Engineer: The target is the ribosomal protein eL8/eL30/eS12/Gadd45 domain-containing protein from Apansporoblastina.

Target sequence: MAKKITKQTGISTQLPLAMRTGKFAAGFKRTLLNIIKNKAQCVIVAANIPEDMRRLLEYYCVLSNNTPMKFYEGSNNELSVLAGLKFRTSVISILDQGEADLIGQAE

Starting nanobody, numbered sequentially along the chain: DVQLQASGGGSVQAGGSLRLSCVASQNIDDLDFVGWYRQVPGSQRERVALIVLDIILYAGSVEGRFTISRDNAKNSIYLQMNNLKPEDSAVYYCRAYLGDDYWGQGTQVTVSS

Predicted complex (target, then binder):
């Protein structure tokens, strides 16, 4: 698997739109389940995600027809603020990007 | 915030067994993952065992000797340590993740030759 991580210049703009107009699940467990069930269009991951969690997500994303992982340059706190969530999370799965363009953006 | 309290450490002879316990302030199934780490002074903390959903991960050095388990009714996880070796001597910490890291204060395990 390619390990090159590309900063998503569009995540700061597109994720709030996806959260407002699309469908998502926040949190590691819910996201992992959505990946396994092939429900996730992409997965947004904070820069400070624990390595054990990142490796598991990568593994299952490959198994689920290479579900895209998009790495956000900010921390779990910054990701949660960007997404408008009332709790901290290191990962968000996007089930339906709605009006956003997260899937079409480079990696 | 998640509160964690580890216990069950002690001194044993090589080949002996110990069972560690960690009580969380909330149900284990509500946490993203839980597990055990250990640290010898002067070294980095290393993973011993993790539970994520129904997936269990062990460090290679403990596989076959240690068993992690959970009891949701008691908000607890356990580490059964069998066939202990002197190199297993360390402070053992329980870890939980729920949007951020939470650590217990640790419990000392000492294995004598």
């Amino acid at each position: 698997m390619a390990k090159k991580i590309t900063k998503q210049t569009g995540i700061s703009t597109q994720l709030p739109l996806a959260m407002r107009t699309g469908k998502f699940a926040a949190g590691f467990k819910r996201t992992l389940l959505n990946i396994i069930k092939n429900k996730a269009q992409c997965v947004i991951v904070a820069a400070n995600i624990p390595e054990d969690m990142r490796r598991l997500l990568e593994y299952y994303c490959v198994l689920s027809n290479n579900t895209p992982m998009k790495f956000y340059e900010g921390s779990n706190n910054e990701l949660s603020v960007l997404a408008g969530l009332k709790f901290r999370t290191s990962v968000i799965s996007i089930l339906d990007q709605g009006e956003a363009d997260l899937i079409g953006q480079a990696e | 915030d998640v509160q964690l309290q580890a216990s069950g450490g002690g001194s044993v002879q090589a080949g002996g067994s110990l069972r560690l316990s960690c009580v969380a302030s909330q149900n284990i199934d509500d946490l993203d993952f839980v597990g055990w780490y250990r640290q010898v002074p002067g070294s980095q903390r290393e993973r011993v065992a993790l539970i994520v959903l129904d997936i269990i991960l062990y460090a290679g050095s403990v596989e076959g000797r240690f068993t992690i388990s959970r009891d949701n009714a008691k908000n607890s996880i356990y580490l059964q340590m069998n066939n202990l070796k002197p190199e297993d001597s360390a402070v053992y910490y329980c870890r939980a993740y729920l949007g951020d890291d939470y650590w217990g204060q640790g419990t000392q395990v000492t294995v004598s030759s």

Analyst: Every structure and every change in binding here is a computed prediction, with nothing measured at the bench.

Engineer: What does F33V do in the binder's CDR1?

Analyst: Predicted binding is reduced. In the starting design, our reference, F33 rests against M53 on a target helix. With valine, the model cannot place the binder confidently. Valine is hydrophobic too, but it is short and branches close to the backbone, so it may not reach the methionine.

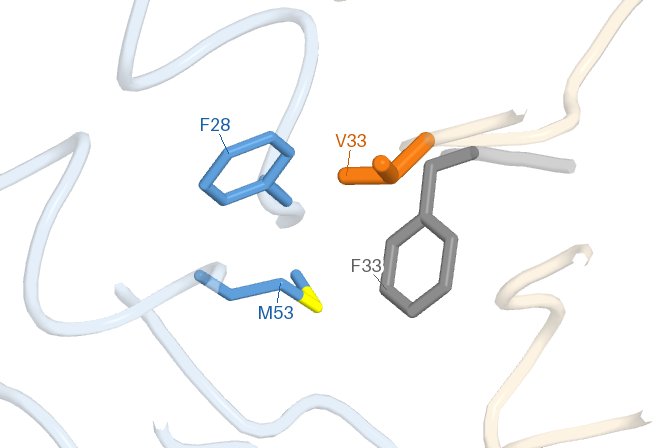
F33V near target F28 and M53, with the old side chain gray, the new one orange and target residues blue. In every panel, a dashed line is a polar contact in that particular model; the text goes by what most predictions agree on, which may be fewer bonds.

Engineer: And arginine at the same position, F33R?

Analyst: That also ranks below the reference, with no reliable pose. Arginine has plenty of reach, but it brings a charged group to a spot beside the target's nonpolar M53. Burying that charge is probably costly.

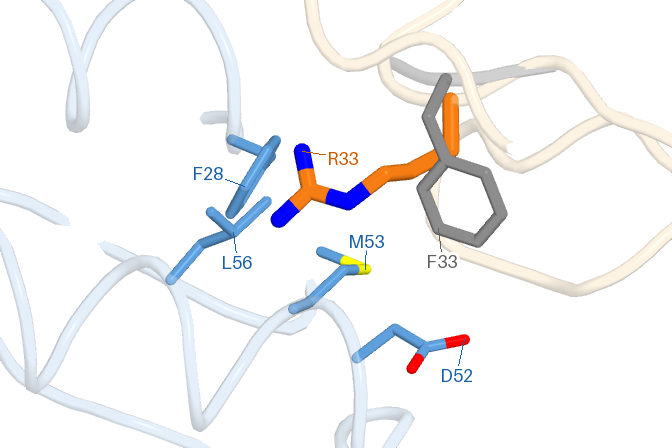
F33R laid onto the reference pose, with target F28, D52, M53 and L56.

Engineer: How about D32W, one residue earlier in that loop?

Analyst: Computed binding goes down. The binder's D32 lies against the target's F28, and tryptophan might seem a natural partner for that ring, but the predicted complex becomes uncertain. The bulky indole may not fit there, or the loop may need aspartate to hold its shape.

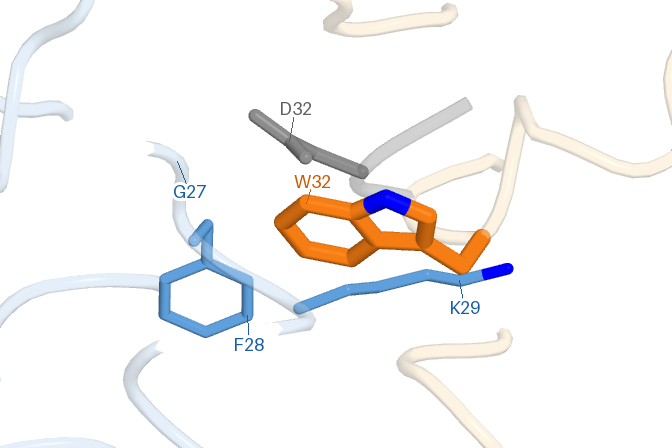
D32W laid onto the reference pose, with target G27, F28 and K29.

Engineer: What happens with V34M, also in CDR1?

Analyst: Predicted binding is improved, so this becomes the reference. Neither valine nor methionine makes steady contact with the target. Elsewhere, binder D32 gains a hydrogen bond to the backbone of target K29, while binder V52 loses its packing on target L56. The effect is presumably indirect, perhaps through how methionine supports the loop from within the nanobody.

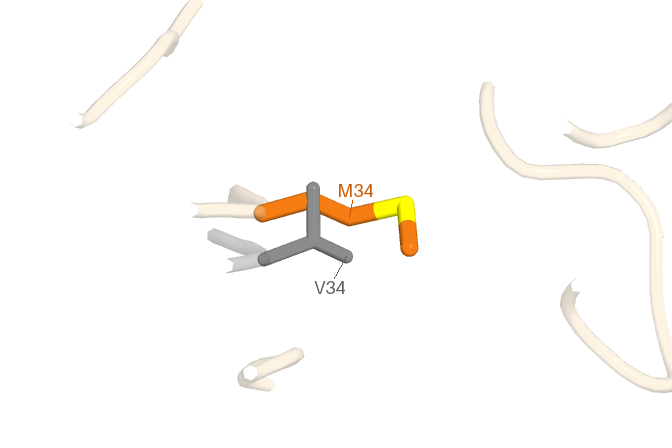
V34M, with no target residue close enough to be drawn.

Engineer: Moving to CDR3, what about Y97W?

Analyst: Predicted affinity decreases sharply. The binder's Y97 covers target P50 and M53, and its hydroxyl forms a hydrogen bond with target S90. Tryptophan drops that hydroxyl and changes the ring's shape, and the model finds no convincing pose. With the surrounding residues as they are, the new ring apparently cannot make up for what tyrosine provides.

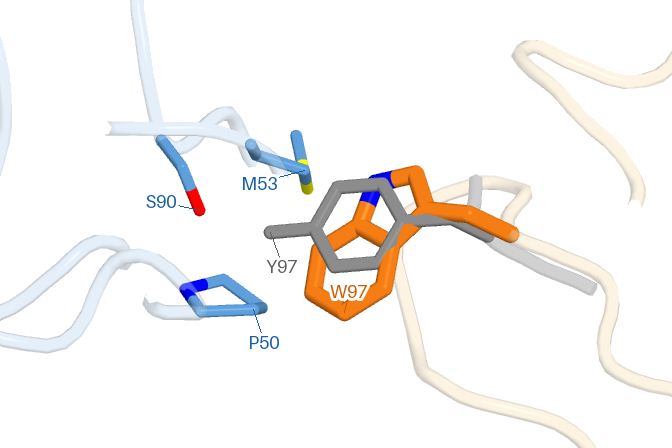
Y97W with target P50, M53 and S90.

Engineer: How does Y102G, at the end of CDR3, compare?

Analyst: It ranks far lower. In the reference, binder Y102 forms a hydrogen bond with R88 in a target loop. Glycine removes the whole side chain and frees the backbone, and the binder's placement becomes unclear. This variant alone cannot separate the lost bond from a loosened CDR3.

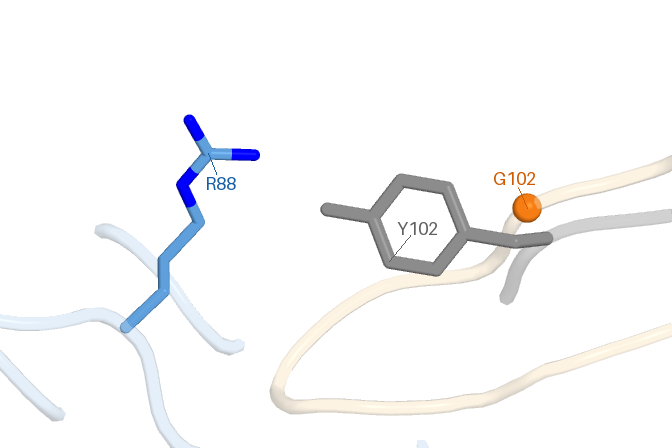
Y102G with target R88.

Engineer: Suppose that position takes glutamate, Y102E?

Analyst: Predicted binding is essentially unchanged, and the reference keeps tyrosine. Despite its negative charge, E102 makes no lasting contact with target R88 or anything else on the target, while binder R47 gains a salt bridge to target D52. The tyrosine's hydrogen bond therefore looks dispensable, which suggests that glycine's problem is backbone flexibility or the lack of any side chain.

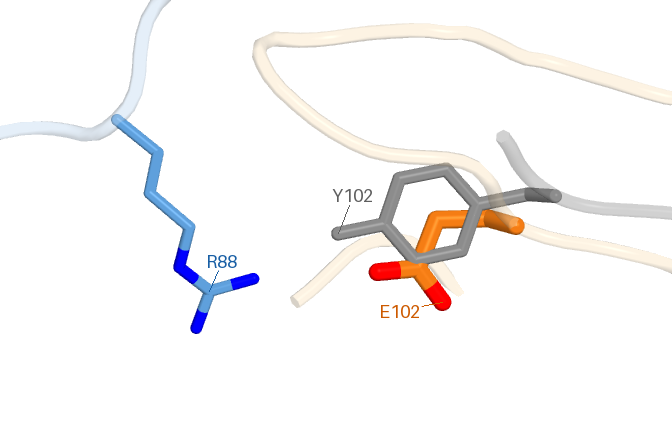
Y102E with target R88.

Engineer: What about L57Y, over in CDR2?

Analyst: It is much less likely to bind, by the model. Binder L57 meets L56 on a target helix, a nonpolar contact between two leucines. Tyrosine gives no dependable pose. Its longer, rigid ring and polar tip may sit poorly against that surface.

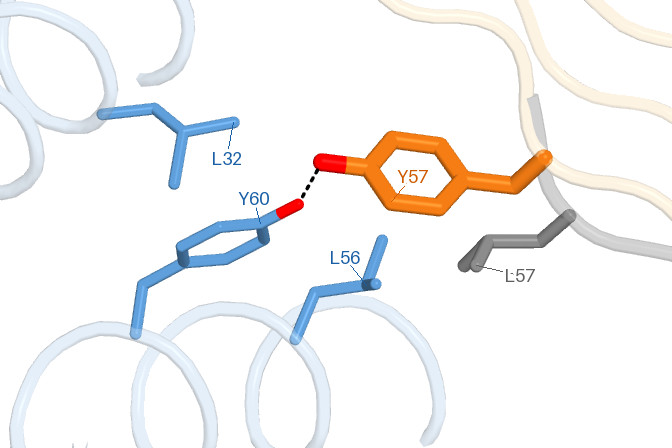
L57Y with target L32, L56 and Y60.

Engineer: And D29Q in CDR1?

Analyst: Computed binding falls steeply. Binder D29 forms a hydrogen bond to target K29 through its backbone, which glutamine could in principle do too, yet the model no longer settles on a complex. The contact alone doesn't explain that. Aspartate may help shape the loop, or its charge may be useful near the lysine.

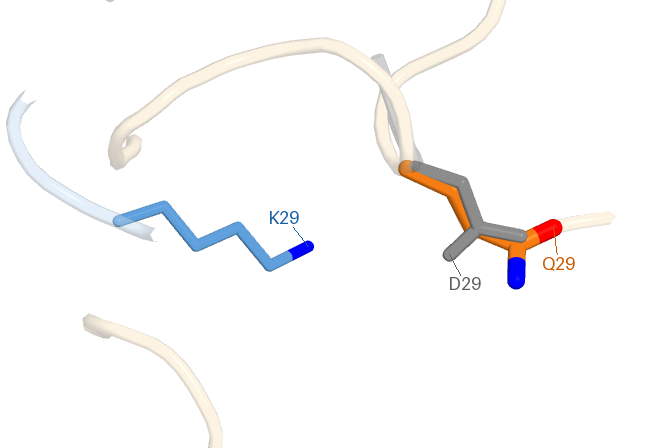
D29Q with target K29.

Engineer: Back at binder position 97, what does Y97F do?

Analyst: Predicted binding is greatly reduced, and the pose is uncertain. Phenylalanine keeps the ring that lies on target P50 and M53, removing only the hydroxyl that bonds to target S90. That suggests the polar link matters in this reference, and it fits the result with tryptophan, which also lacks the hydroxyl.

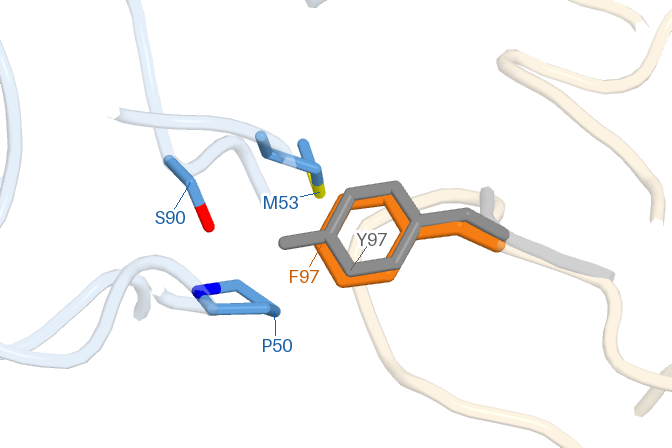
Y97F laid onto the reference pose, with target P50, M53 and S90.

Engineer: What comes of G99E in the same loop?

Analyst: Predicted affinity increases, and G99E joins V34M in the reference. Glycine offers only a backbone hydrogen bond to target N76. Glutamate keeps it, packs against target R88 and forms a salt bridge with that arginine, which plausibly explains the gain. Binder R47 also gains a salt bridge to target D52. Some contacts go: binder D32 loses its bond to the target's K29 backbone, binder F33 leaves target F28, and binder V52 leaves target L32.

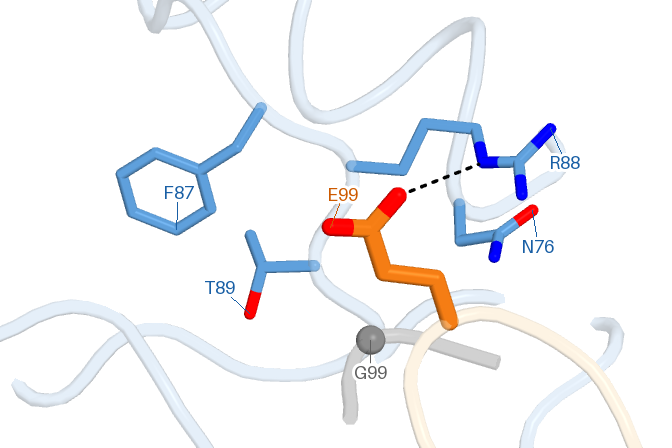
G99E with target N76, F87, R88 and T89.

Engineer: And if that glutamate becomes aspartate, E99D?

Analyst: The variant ranks far below the reference. Where E99 has a backbone hydrogen bond to target N76 and a salt bridge with target R88, D99 only grazes both. The charge is the same, but the side chain is one carbon shorter, so reach and geometry seem to matter. Since glycine holds the N76 bond with no side chain at all, aspartate may also disturb the local backbone.

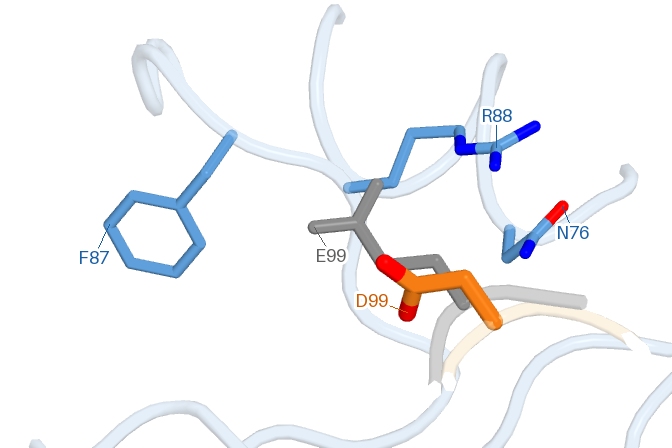
E99D with target N76, F87 and R88.

Engineer: What about its neighbor, with D100R?

Analyst: Computed binding drops a long way. Binder D100 forms a salt bridge with target R88, and the arginine variant has no trustworthy pose. Reversing the charge removes that attraction and would bring two positive groups together, the likely cause.

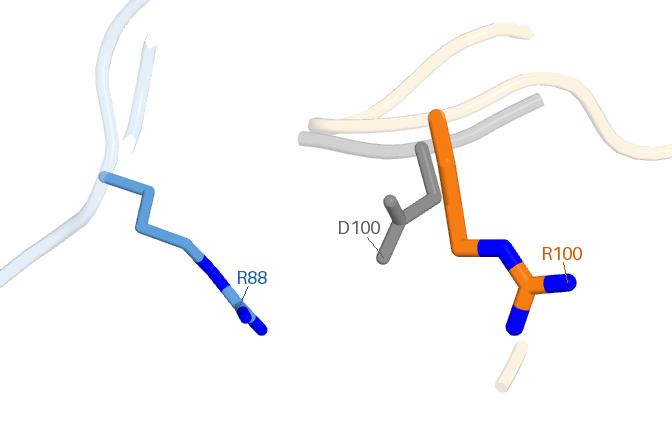
D100R with target R88.

Engineer: How does V52D in the binder's CDR2 fare?

Analyst: Predicted affinity decreases greatly, and the model cannot position the binder with confidence. Binder V52 sits against target F28 and L56, a hydrophobic patch formed by two helices. Aspartate is similar in size, but its carboxylate would probably have to shed water there with no polar partner in return.

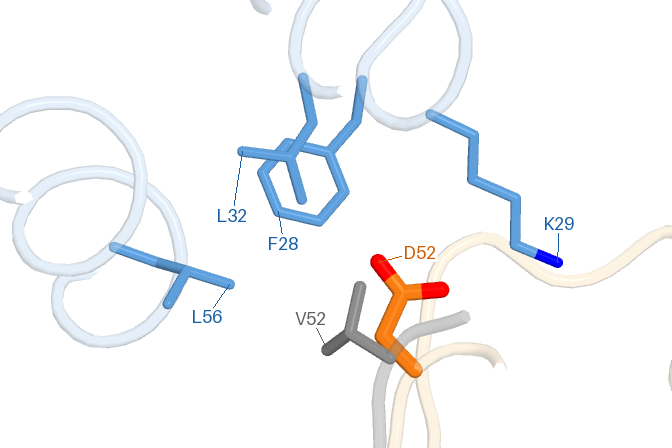
V52D laid onto the reference pose, with target F28, K29, L32 and L56.

Engineer: Returning to CDR1, what does F33L give?

Analyst: It ranks higher and is carried forward with V34M and G99E. Leucine packs on target M53, as phenylalanine does, but the surrounding contacts shift. Binder D32 now touches target M53, binder L53 meets target F28, and binder I55 meets target L56. Meanwhile, binder D29 and L31 lose their backbone hydrogen bonds to target K29, and binder L53 leaves target L33.

My inference is that leucine, longer than valine and uncharged unlike arginine, keeps the methionine contact while letting the loops settle differently on the helices. Those two swaps were made in the starting design, though, so the comparison is imperfect.

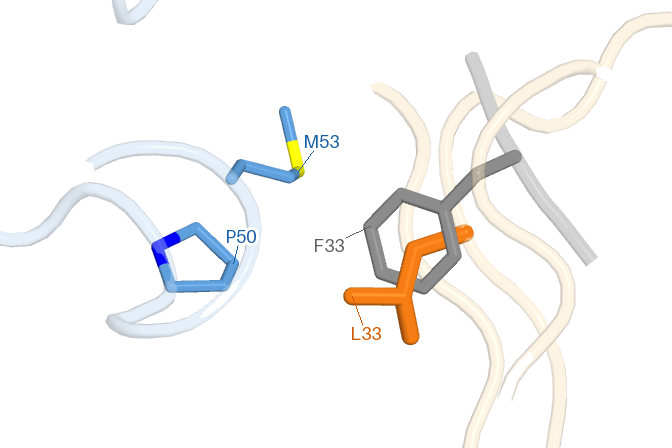
F33L with target P50 and M53.

Engineer: And V52M in CDR2?

Analyst: By the model, it is far less likely to bind. Methionine keeps the nonpolar character that valine brings to target F28 and L56, yet no clear pose emerges. It is longer and more flexible, and may crowd a snug site. Taken with V52D, this suggests that the position needs a side chain both compact and hydrophobic.

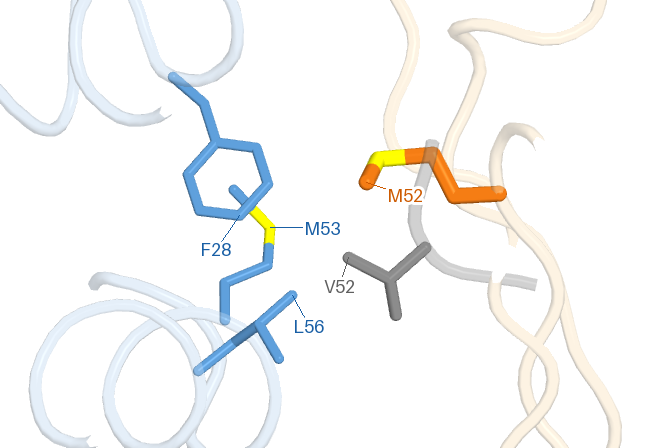
V52M laid onto the reference pose, with target F28, M53 and L56.

Engineer: What does Y97W do in the current reference?

Analyst: This time predicted binding is greatly improved, and the swap is kept. Tryptophan gives up tyrosine's hydrogen bond to target S90, but retains the packing on P50 and M53 and extends it to the target's N48 and I49. Binder L33 gains contact with target P50, and binder E99 adds a hydrogen bond to target N76 and packs on target T89. Binder Y37 loses its hydrogen bond to target D52.

The same swap ranked far lower before G99E and F33L were present. Leucine may leave room for the larger ring, and glutamate may supply polar anchoring in place of the hydroxyl. No variant pairs tryptophan with just one of them, so we cannot say whether one or both are needed.

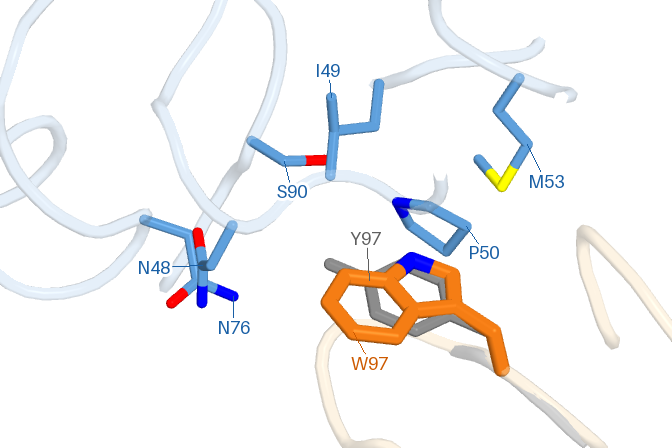
Y97W with target N48, I49, P50, M53, N76 and S90.

Engineer: Which design comes out best overall?

Analyst: The one carrying F33L/V34M/Y97W/G99E. It ranks far above the start, and its predicted interface is confident.

Final sequence: DVQLQASGGGSVQAGGSLRLSCVASQNIDDLDLMGWYRQVPGSQRERVALIVLDIILYAGSVEGRFTISRDNAKNSIYLQMNNLKPEDSAVYYCRAWLEDDYWGQGTQVTVSS

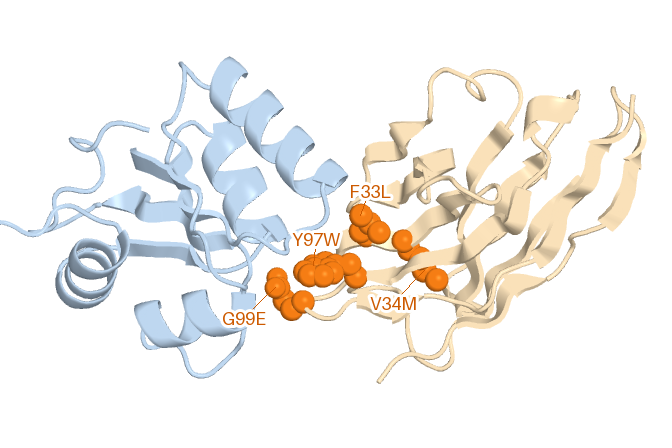
The final complex, with the target pale blue, the binder pale orange and the side chains that differ from the start as orange spheres.

Engineer: So what does this target want from a binder?

Analyst: The predictions favor closely fitted nonpolar side chains over the target's F28, P50, M53 and L56. On the binder, that means leucine at 33, compact valine at 52 with L53 and I55 alongside, and leucine rather than tyrosine at 57. Tryptophan at 97 covers the target's N48 to P50 loop and M53, but is favored only in the design that already has L33 and E99. Methionine at 34 seems to help indirectly.

Around that core, they favor acidic CDR3 residues facing the target's polar side. In the final model, binder E99 forms hydrogen bonds with target N76 and S90, while binder D100 holds the salt bridge to target R88. The binder's framework R47 pairs with target D52, though it also lies near the like charge of target R55.

They disfavor valine or arginine at binder position 33, charge or extra length at 52, the shorter acid at 99, a positive charge at 100 and glycine at 102. They also prefer the binder's D29 to glutamine and its D32 to tryptophan. At 97, they disfavor losing tyrosine's hydroxyl unless broader packing and support from neighboring residues come with it.